# An antibody Fv against SrfA

The target is the SrfA protein from Gammaproteobacteria.

Target sequence: MAEPQDKYTRRTGRTWADDQATYNRLREEADAARQKLRESGYSGAEYDQLRQAAFDLNRKANQYWEQMLSDLRQED

Starting Fv, numbered sequentially along each chain: VH: QVQLVQSGAEVKKPGASVKVSCKAFGYTFTVHVIHWVRQAPGQGLEWVGWILAVFDFTRYAQKFQGRVTMTRDTSISTAYMELSRLRSDDTAVYYCARLPSYSQPGDNSWGQGTMVTVSS VL: DIQMTQSPSSVSASVGDRVTIACQASQYIDNDLNWYQQRPGKAPQLLIYAASNLQSGVPSRFSGSGSGTDFTLTINSLQPEDFATYYCQQSQDQPLTFGGGTKLEIK

Computed backbone of the complex, before any changes:
């Protein structure tokens, strides 16, 4: 409860709640890009751009999440 | 040793709900994600979602949005998955698991599975 | 969703054979691919993580290769305990998705 949140904040200078809000925004962007890719039917003139955007945004969201978990689990 | 122990088999009617439990041993339950994965008889594996226990933070596969709720009780190191409005194609073995991630690439622990049968 | 296509769906083999199982992702997943073994009536167990890394306690006759979209699980010198179903699984994006499975049967 309070102890994990306090350790997280001391270590990162940020609250979990703030980082979770950031992650949620990154995930929403990634999900939107994937939806556009699905709507393209995985073909057409814009396919390569849509594919790359979806991949990059998803990677960014995943990396942010994994850093949050790493910071949460770190033992001082 | 990490160990996940699940509740027993359930028989349900269509339209009912089921809540499966998963008790964790041998690790700090609160700071690790628990995944739920199901397998219909004779079928492959299907991811349902995950929960991060300390913050009650969840993510569900879109297929299950609105029907699944994952919760936990940190005082007994137990995760729960509740599936509502059951239908016959929800008949499956439901597993809780720790799965590989970037930060823990070899992570692997599975509960023994909970058979949920939905029949009239 | 990232679709994982696994082939073949089943294979018959004899003890001592070399078996290869293929897994293809519908989009680039780097090396975020895991392989599992599932014996009848049991939970899946991790064999290979991050495409090519052997899980602790898994015999060296198992190996994984590939990156991007095309991945392979190889079992050298098949043993009786290897007759099971094998699944690939991507962890690049959610929902996490599994291949349809490959049932390895005794010939």

All structures and binding effects described here are computed, not measured.

## Heavy CDR1 and the CDR3 loops

The first variant combines heavy V31S and Y102G. Heavy V31 rests against target L72 and R73, with a backbone hydrogen bond to R73, while heavy Y102 lies on target N62 and E66. Predicted binding is much weaker than for the starting design. The Fv finds no reliable placement, so there are no new contacts to read. Both mutations remove packing surface, which may explain the loss, but their effects cannot be separated.

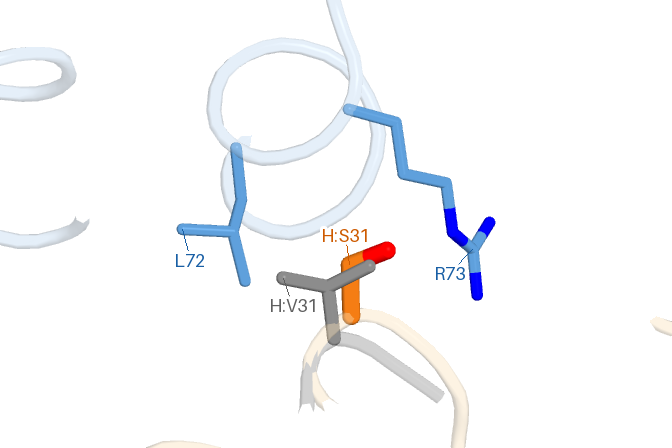
Heavy V31S beside target L72 and R73, with the old side chain gray, the new one orange and the target residues blue. Only one of the repeated predictions is pictured each time, with dashes for its possible hydrogen bonds; a bond that most other predictions lack is treated as absent in the text.

Again from the start, heavy V31Q is paired with heavy S103W. The valine sits on target L72 and R73, and the serine hydrogen-bonds to target E66 and R73. The calculation strongly disfavors the pair and yields no dependable complex. Tryptophan may be too large for the serine's polar niche, though the glutamine could also contribute.

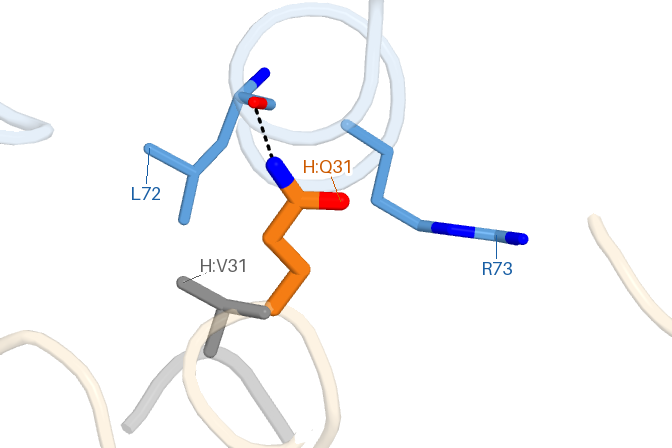
Heavy V31Q with target L72 and R73.

Heavy Y102G now comes with light Q92N. The tyrosine touches target N62 and E66, and the glutamine hydrogen-bonds to target N58 and, through the backbone, to N58 and N62. Computed binding is essentially unchanged, and the starting design remains the current lead. Light N92 still bonds to both asparagines. Heavy G102 only grazes target E66, and hydrogen bonds disappear between heavy S103 and target E66 and between heavy Q104 and target R73. The tyrosine thus seems dispensable, which casts suspicion on heavy V31S in the first variant without isolating it.

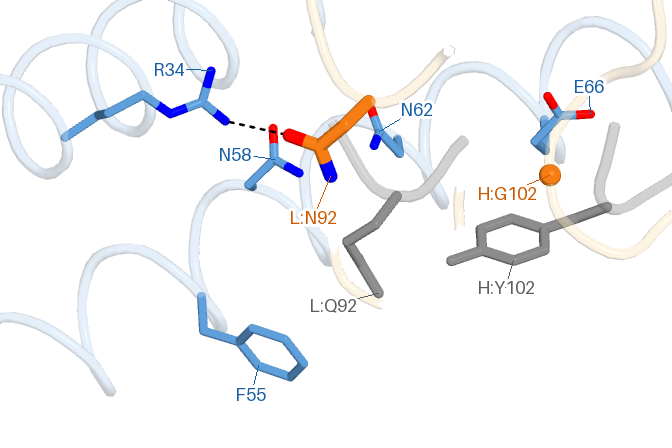
Light Q92N and heavy Y102G among target R34, F55, N58, N62 and E66.

## Heavy CDR2 and its neighbouring loops

The next mutations are heavy V54E, where the valine touches target P4, and light Q92L, where the glutamine bonds to target N58 and N62. Predicted binding is stronger, and this variant becomes the current lead. Heavy E54 still lies against P4. Light L92 keeps the backbone bonds and trades the side-chain bond for contact with target F55. Covering that aromatic ring with a hydrophobic group is a plausible source of the gain, although the glutamate may share the credit.

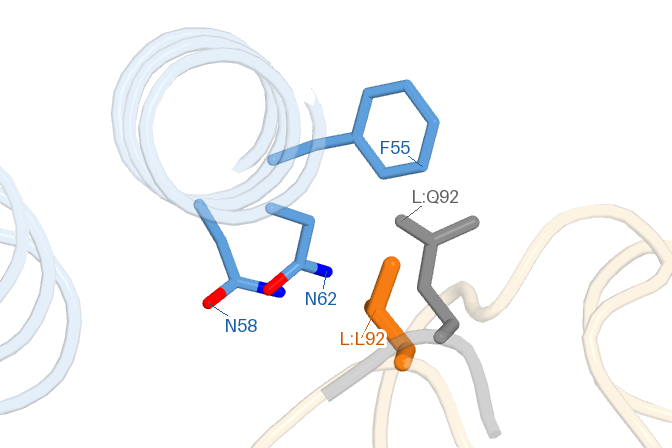
Light Q92L near target F55, N58 and N62.

Heavy F55L, on its own, replaces a ring nestled among target Q5, W16 and L72. Computed binding goes down sharply, and no trustworthy arrangement emerges. Since leucine is also hydrophobic, the site probably needs the reach and flat face of phenylalanine.

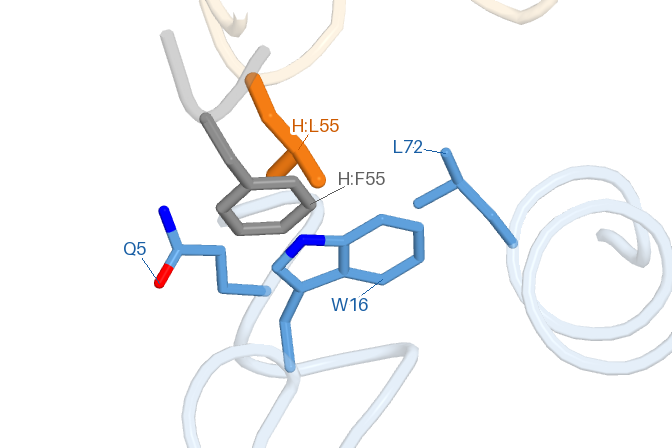
Heavy F55L with target Q5, W16 and L72.

Heavy Y102R and light L92F follow. In the current lead, the tyrosine touches target E66, while the leucine meets target F55 and makes backbone bonds to N58 and N62. The predicted effect is positive, and both mutations are carried forward.

Light F92 lies against target F55 and N58, keeping the backbone bond to N58. Heavy R102 stays on target E66, a suitable charge match although no salt bridge appears. Elsewhere, heavy V33 reaches target L69 and heavy S101 bonds to E66, while light D30 and D93 lose packing against target F55 and R34, respectively. The broader ring, the added charge or both could account for the improvement.

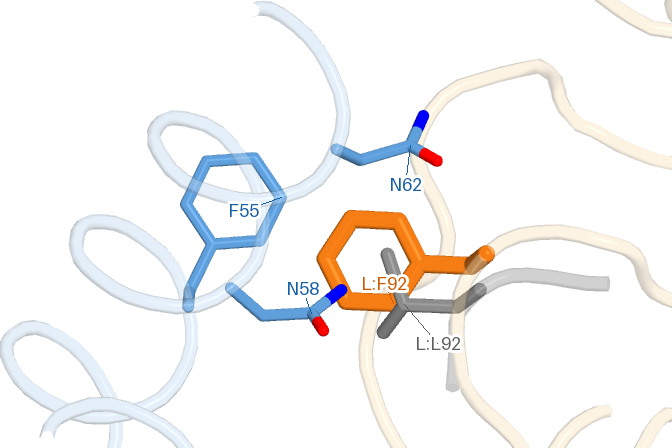
Light L92F beside target F55, N58 and N62.

Heavy L52I and R59E alter a leucine that contacts target W16, L69 and L72 and an arginine that here hydrogen-bonds to target N24. Together they are expected to hurt badly. Heavy I52 merely brushes target W65, L69 and L72, and heavy E59 has no lasting partner. Heavy V33 and F57 also slip off target L69 and Y23, respectively. Branching closer to the backbone may spoil the hydrophobic fit, but the charge reversal is also a candidate.

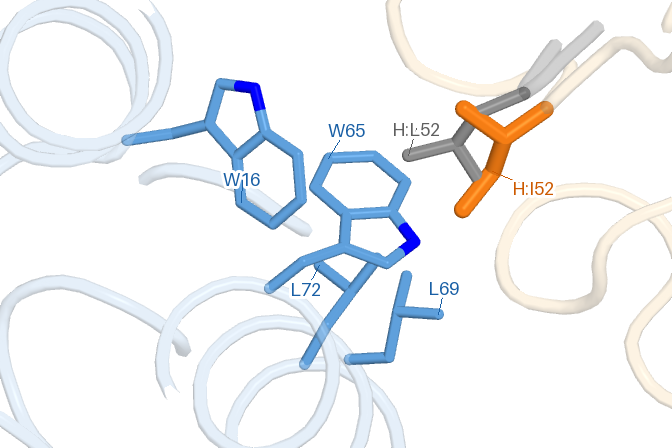
Heavy L52I among target W16, W65, L69 and L72.

Another variant joins heavy L52D to light D93H. The leucine occupies the same patch of target W16, L69 and L72, while the aspartate forms salt bridges with target R27 and R34 and touches N58. Predicted binding is weaker. The Fv docks differently, with heavy D52 bonding to target Y47 and forming a salt bridge with R51, and light H93 lying on target Y42 and S43. Charging a hydrophobic contact while removing two salt bridges probably makes the original placement unattractive.

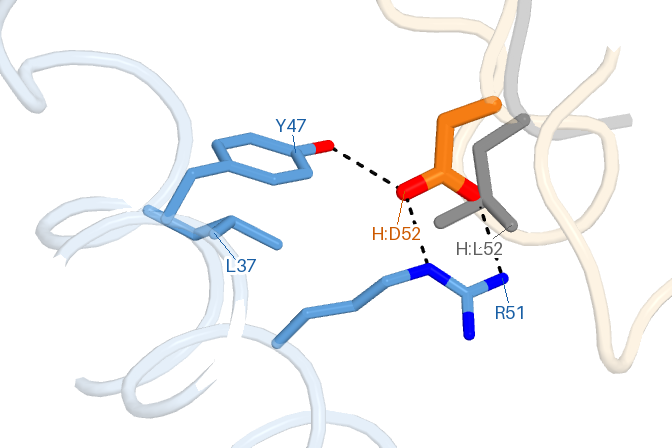
Heavy L52D with target L37, Y47 and R51, the old binder superimposed on the new pose.

Heavy V31Q is next combined with heavy F55I. In the current lead, the valine contacts target P4, L72 and R73, and the phenylalanine contacts target Q5, W16 and L72. The predicted effect is strongly negative, with no convincing bound structure. This fits a need for the ring at heavy 55, though either mutation could be responsible.

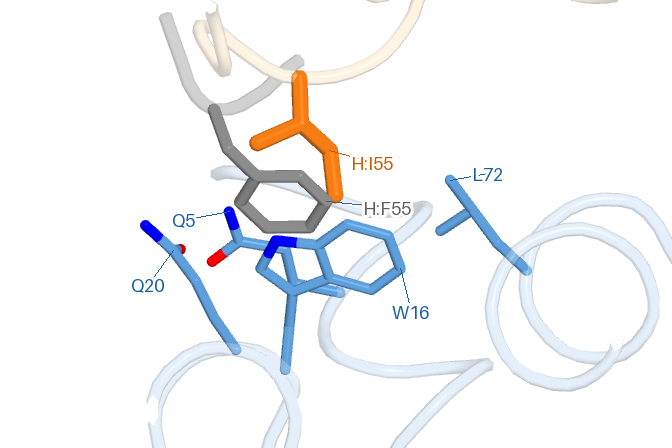
Heavy F55I near target Q5, W16, Q20 and L72.

Heavy F55L and F57Y change two nearby rings, the first on target Q5, W16 and L72, the second on target Q20, Y23 and W65. Computed binding falls steeply. Heavy Y57 keeps those contacts and adds a hydrogen bond to target N24, but heavy L55 falls short of L72, and light F92 loses its packing against target N58. The extra bond apparently cannot make up for the poorer fit.

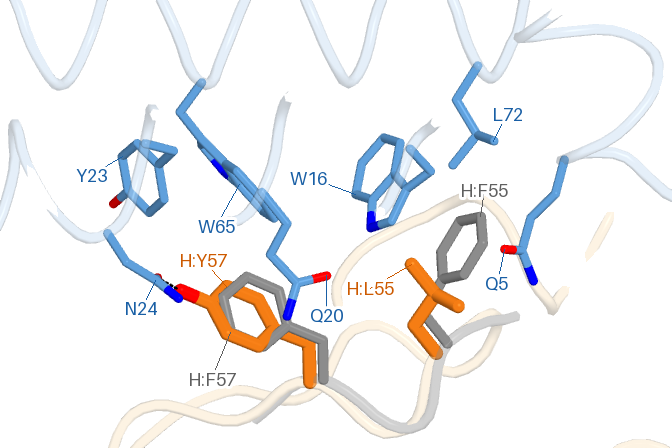
Heavy F57Y and F55L with target Q5, W16, Q20, Y23, N24, W65 and L72.

## Light CDR1 and heavy CDR2

Light Y28L replaces a tyrosine that leans on target F55. The calculation favors this single mutation, and it joins the current lead. Light L28 touches target R51 as well as F55, light D30 regains contact with F55, and light F92 reaches target R59. The smaller side chain seems to let both light-chain loops settle more closely against the helix.

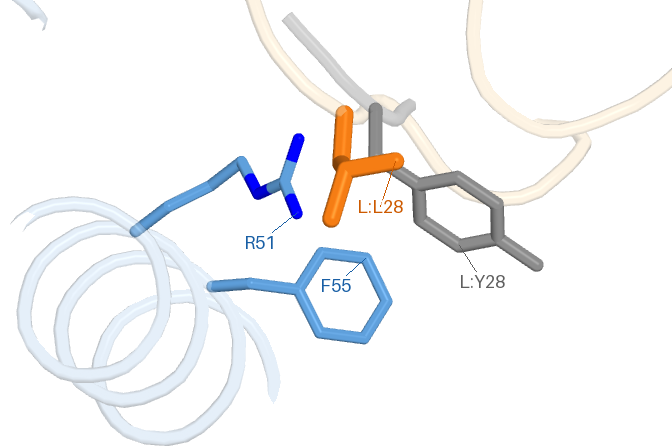
Light Y28L beside target R51 and F55.

Heavy F55L is tested alone in this new background, where the ring still meets target Q5, W16 and L72. Predicted binding is weaker. The leucine retains Q5 and W16 but misses L72, and heavy F57 loses target Y23. The penalty is milder than before, but again suggests that phenylalanine spans a gap leucine cannot.

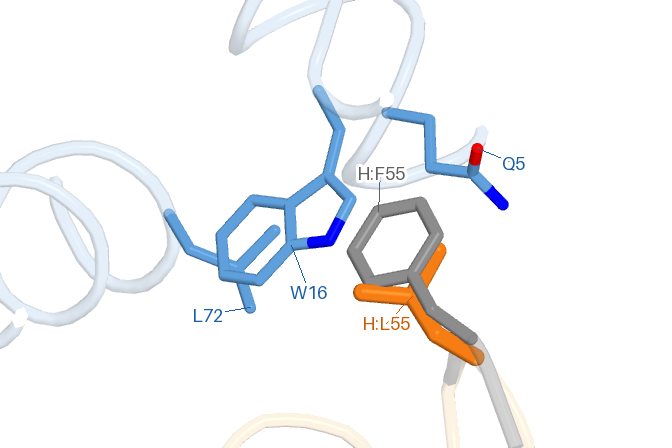
Heavy F55L among target Q5, W16 and L72.

Light L28F puts a ring where the leucine contacts target R51 and F55. This mutation is expected to hurt. Light F28 touches only F55, and light F92 loses target R59, much as with the original tyrosine. Leucine's advantage therefore probably comes from its shape more than from the absence of a hydroxyl.

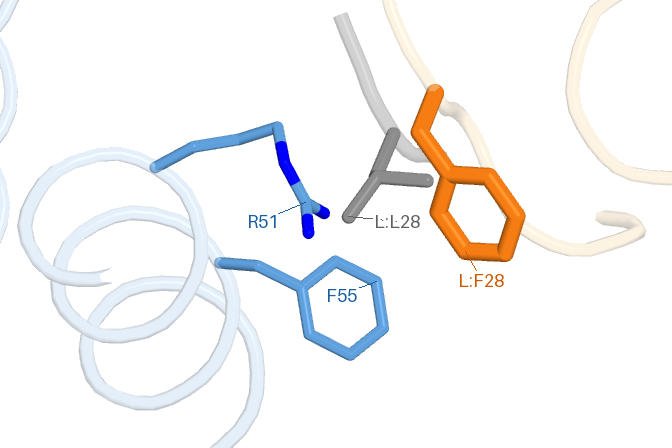
Light L28F with target R51 and F55.

## Around the CDR3 loops

Light I29L and F92W come together. The isoleucine only skims target F55, whereas the phenylalanine covers target F55, N58 and R59 and makes backbone bonds to N58 and N62. Computed binding holds about level, so the current lead is kept. Both new residues reproduce the old contacts, suggesting that a larger ring fits at light 92 but finds nothing more to grip.

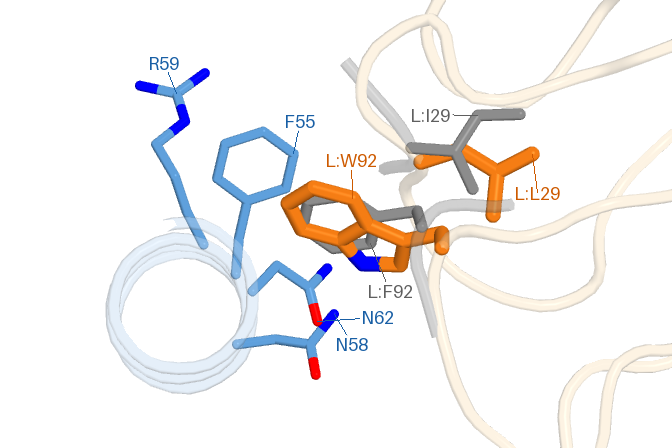
Light F92W and I29L near target F55, N58, R59 and N62.

Heavy S103H and light D93S change two polar contacts: the serine's hydrogen bonds to target E66 and R73, and the aspartate's salt bridges to target R27 and R34. The pair is heavily disfavored by the calculation, and the Fv's position becomes uncertain. Histidine may crowd the serine's site, and a neutral residue at light 93 cannot balance two arginines, but their shares of the loss are unknown.

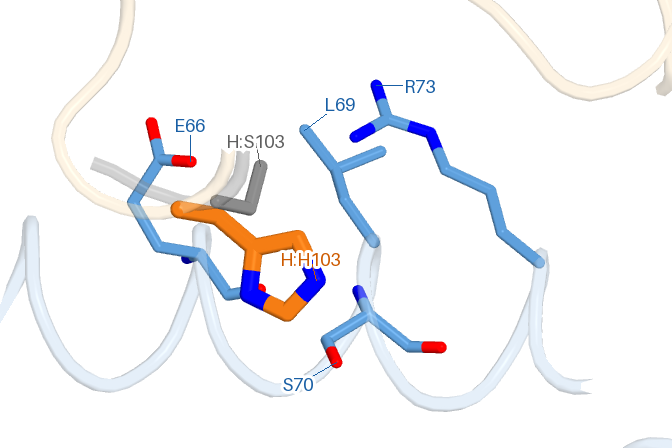
Heavy S103H with target E66, L69, S70 and R73, the variant superimposed on the earlier design's pose.

Light F92N alone replaces the ring lying across target F55, N58 and R59. Computed binding goes down. The asparagine keeps the backbone bonds to target N58 and N62 and adds a side-chain bond to N58, but the ring's packing is gone, and light L28 loses target R51. Nonpolar coverage appears to be worth more here than another hydrogen bond.

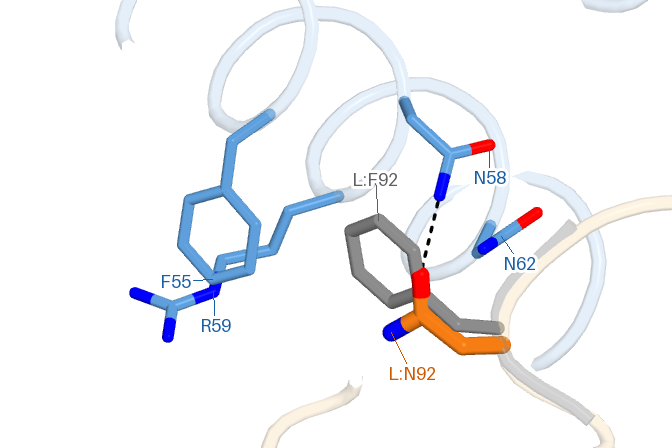
Light F92N beside target F55, N58, R59 and N62.

## The whole interface

The best design carries heavy V54E and Y102R with light Y28L and Q92F, and its predicted binding is much stronger than that of the start, with a confidently modelled interface.

Final Fv: VH: QVQLVQSGAEVKKPGASVKVSCKAFGYTFTVHVIHWVRQAPGQGLEWVGWILAEFDFTRYAQKFQGRVTMTRDTSISTAYMELSRLRSDDTAVYYCARLPSRSQPGDNSWGQGTMVTVSS VL: DIQMTQSPSSVSASVGDRVTIACQASQLIDNDLNWYQQRPGKAPQLLIYAASNLQSGVPSRFSGSGSGTDFTLTINSLQPEDFATYYCQQSFDQPLTFGGGTKLEIK

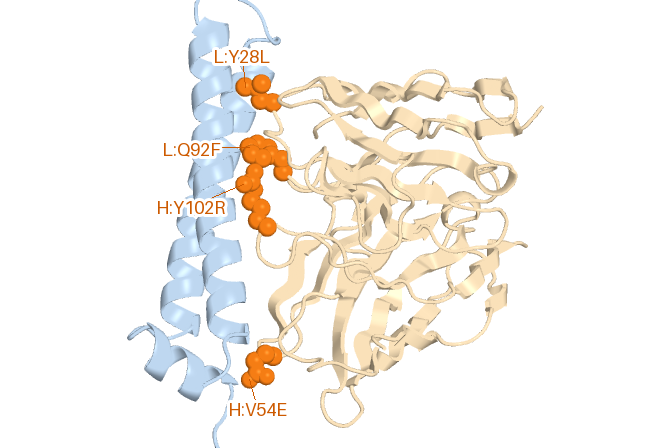
The final complex, with the target pale blue, the binder pale orange and the side chains that differ from the start as orange spheres.

On the heavy chain, the predictions favor closely fitting hydrophobic residues over target W16, Y23, W65, L69 and L72. Phenylalanine at heavy 55 is the clearest preference, since even leucine is disfavored. Heavy L52, F57 and V31 are also worth keeping, as is the small, polar heavy S103 between target E66 and R73, though these were changed only in pairs. Heavy 54 and 102 appear more permissive.

On the light chain, the predictions favor enclosing target F55 with leucine at light 28 and an aromatic ring at light 92, while keeping the acidic light D93 opposite target R27 and R34. They argue against a ring at light 28 or a small polar residue at light 92 and, less certainly, against charge or β-branching at heavy 52, polar residues at heavy 31, bulk at heavy 103 and loss of the charge at light 93.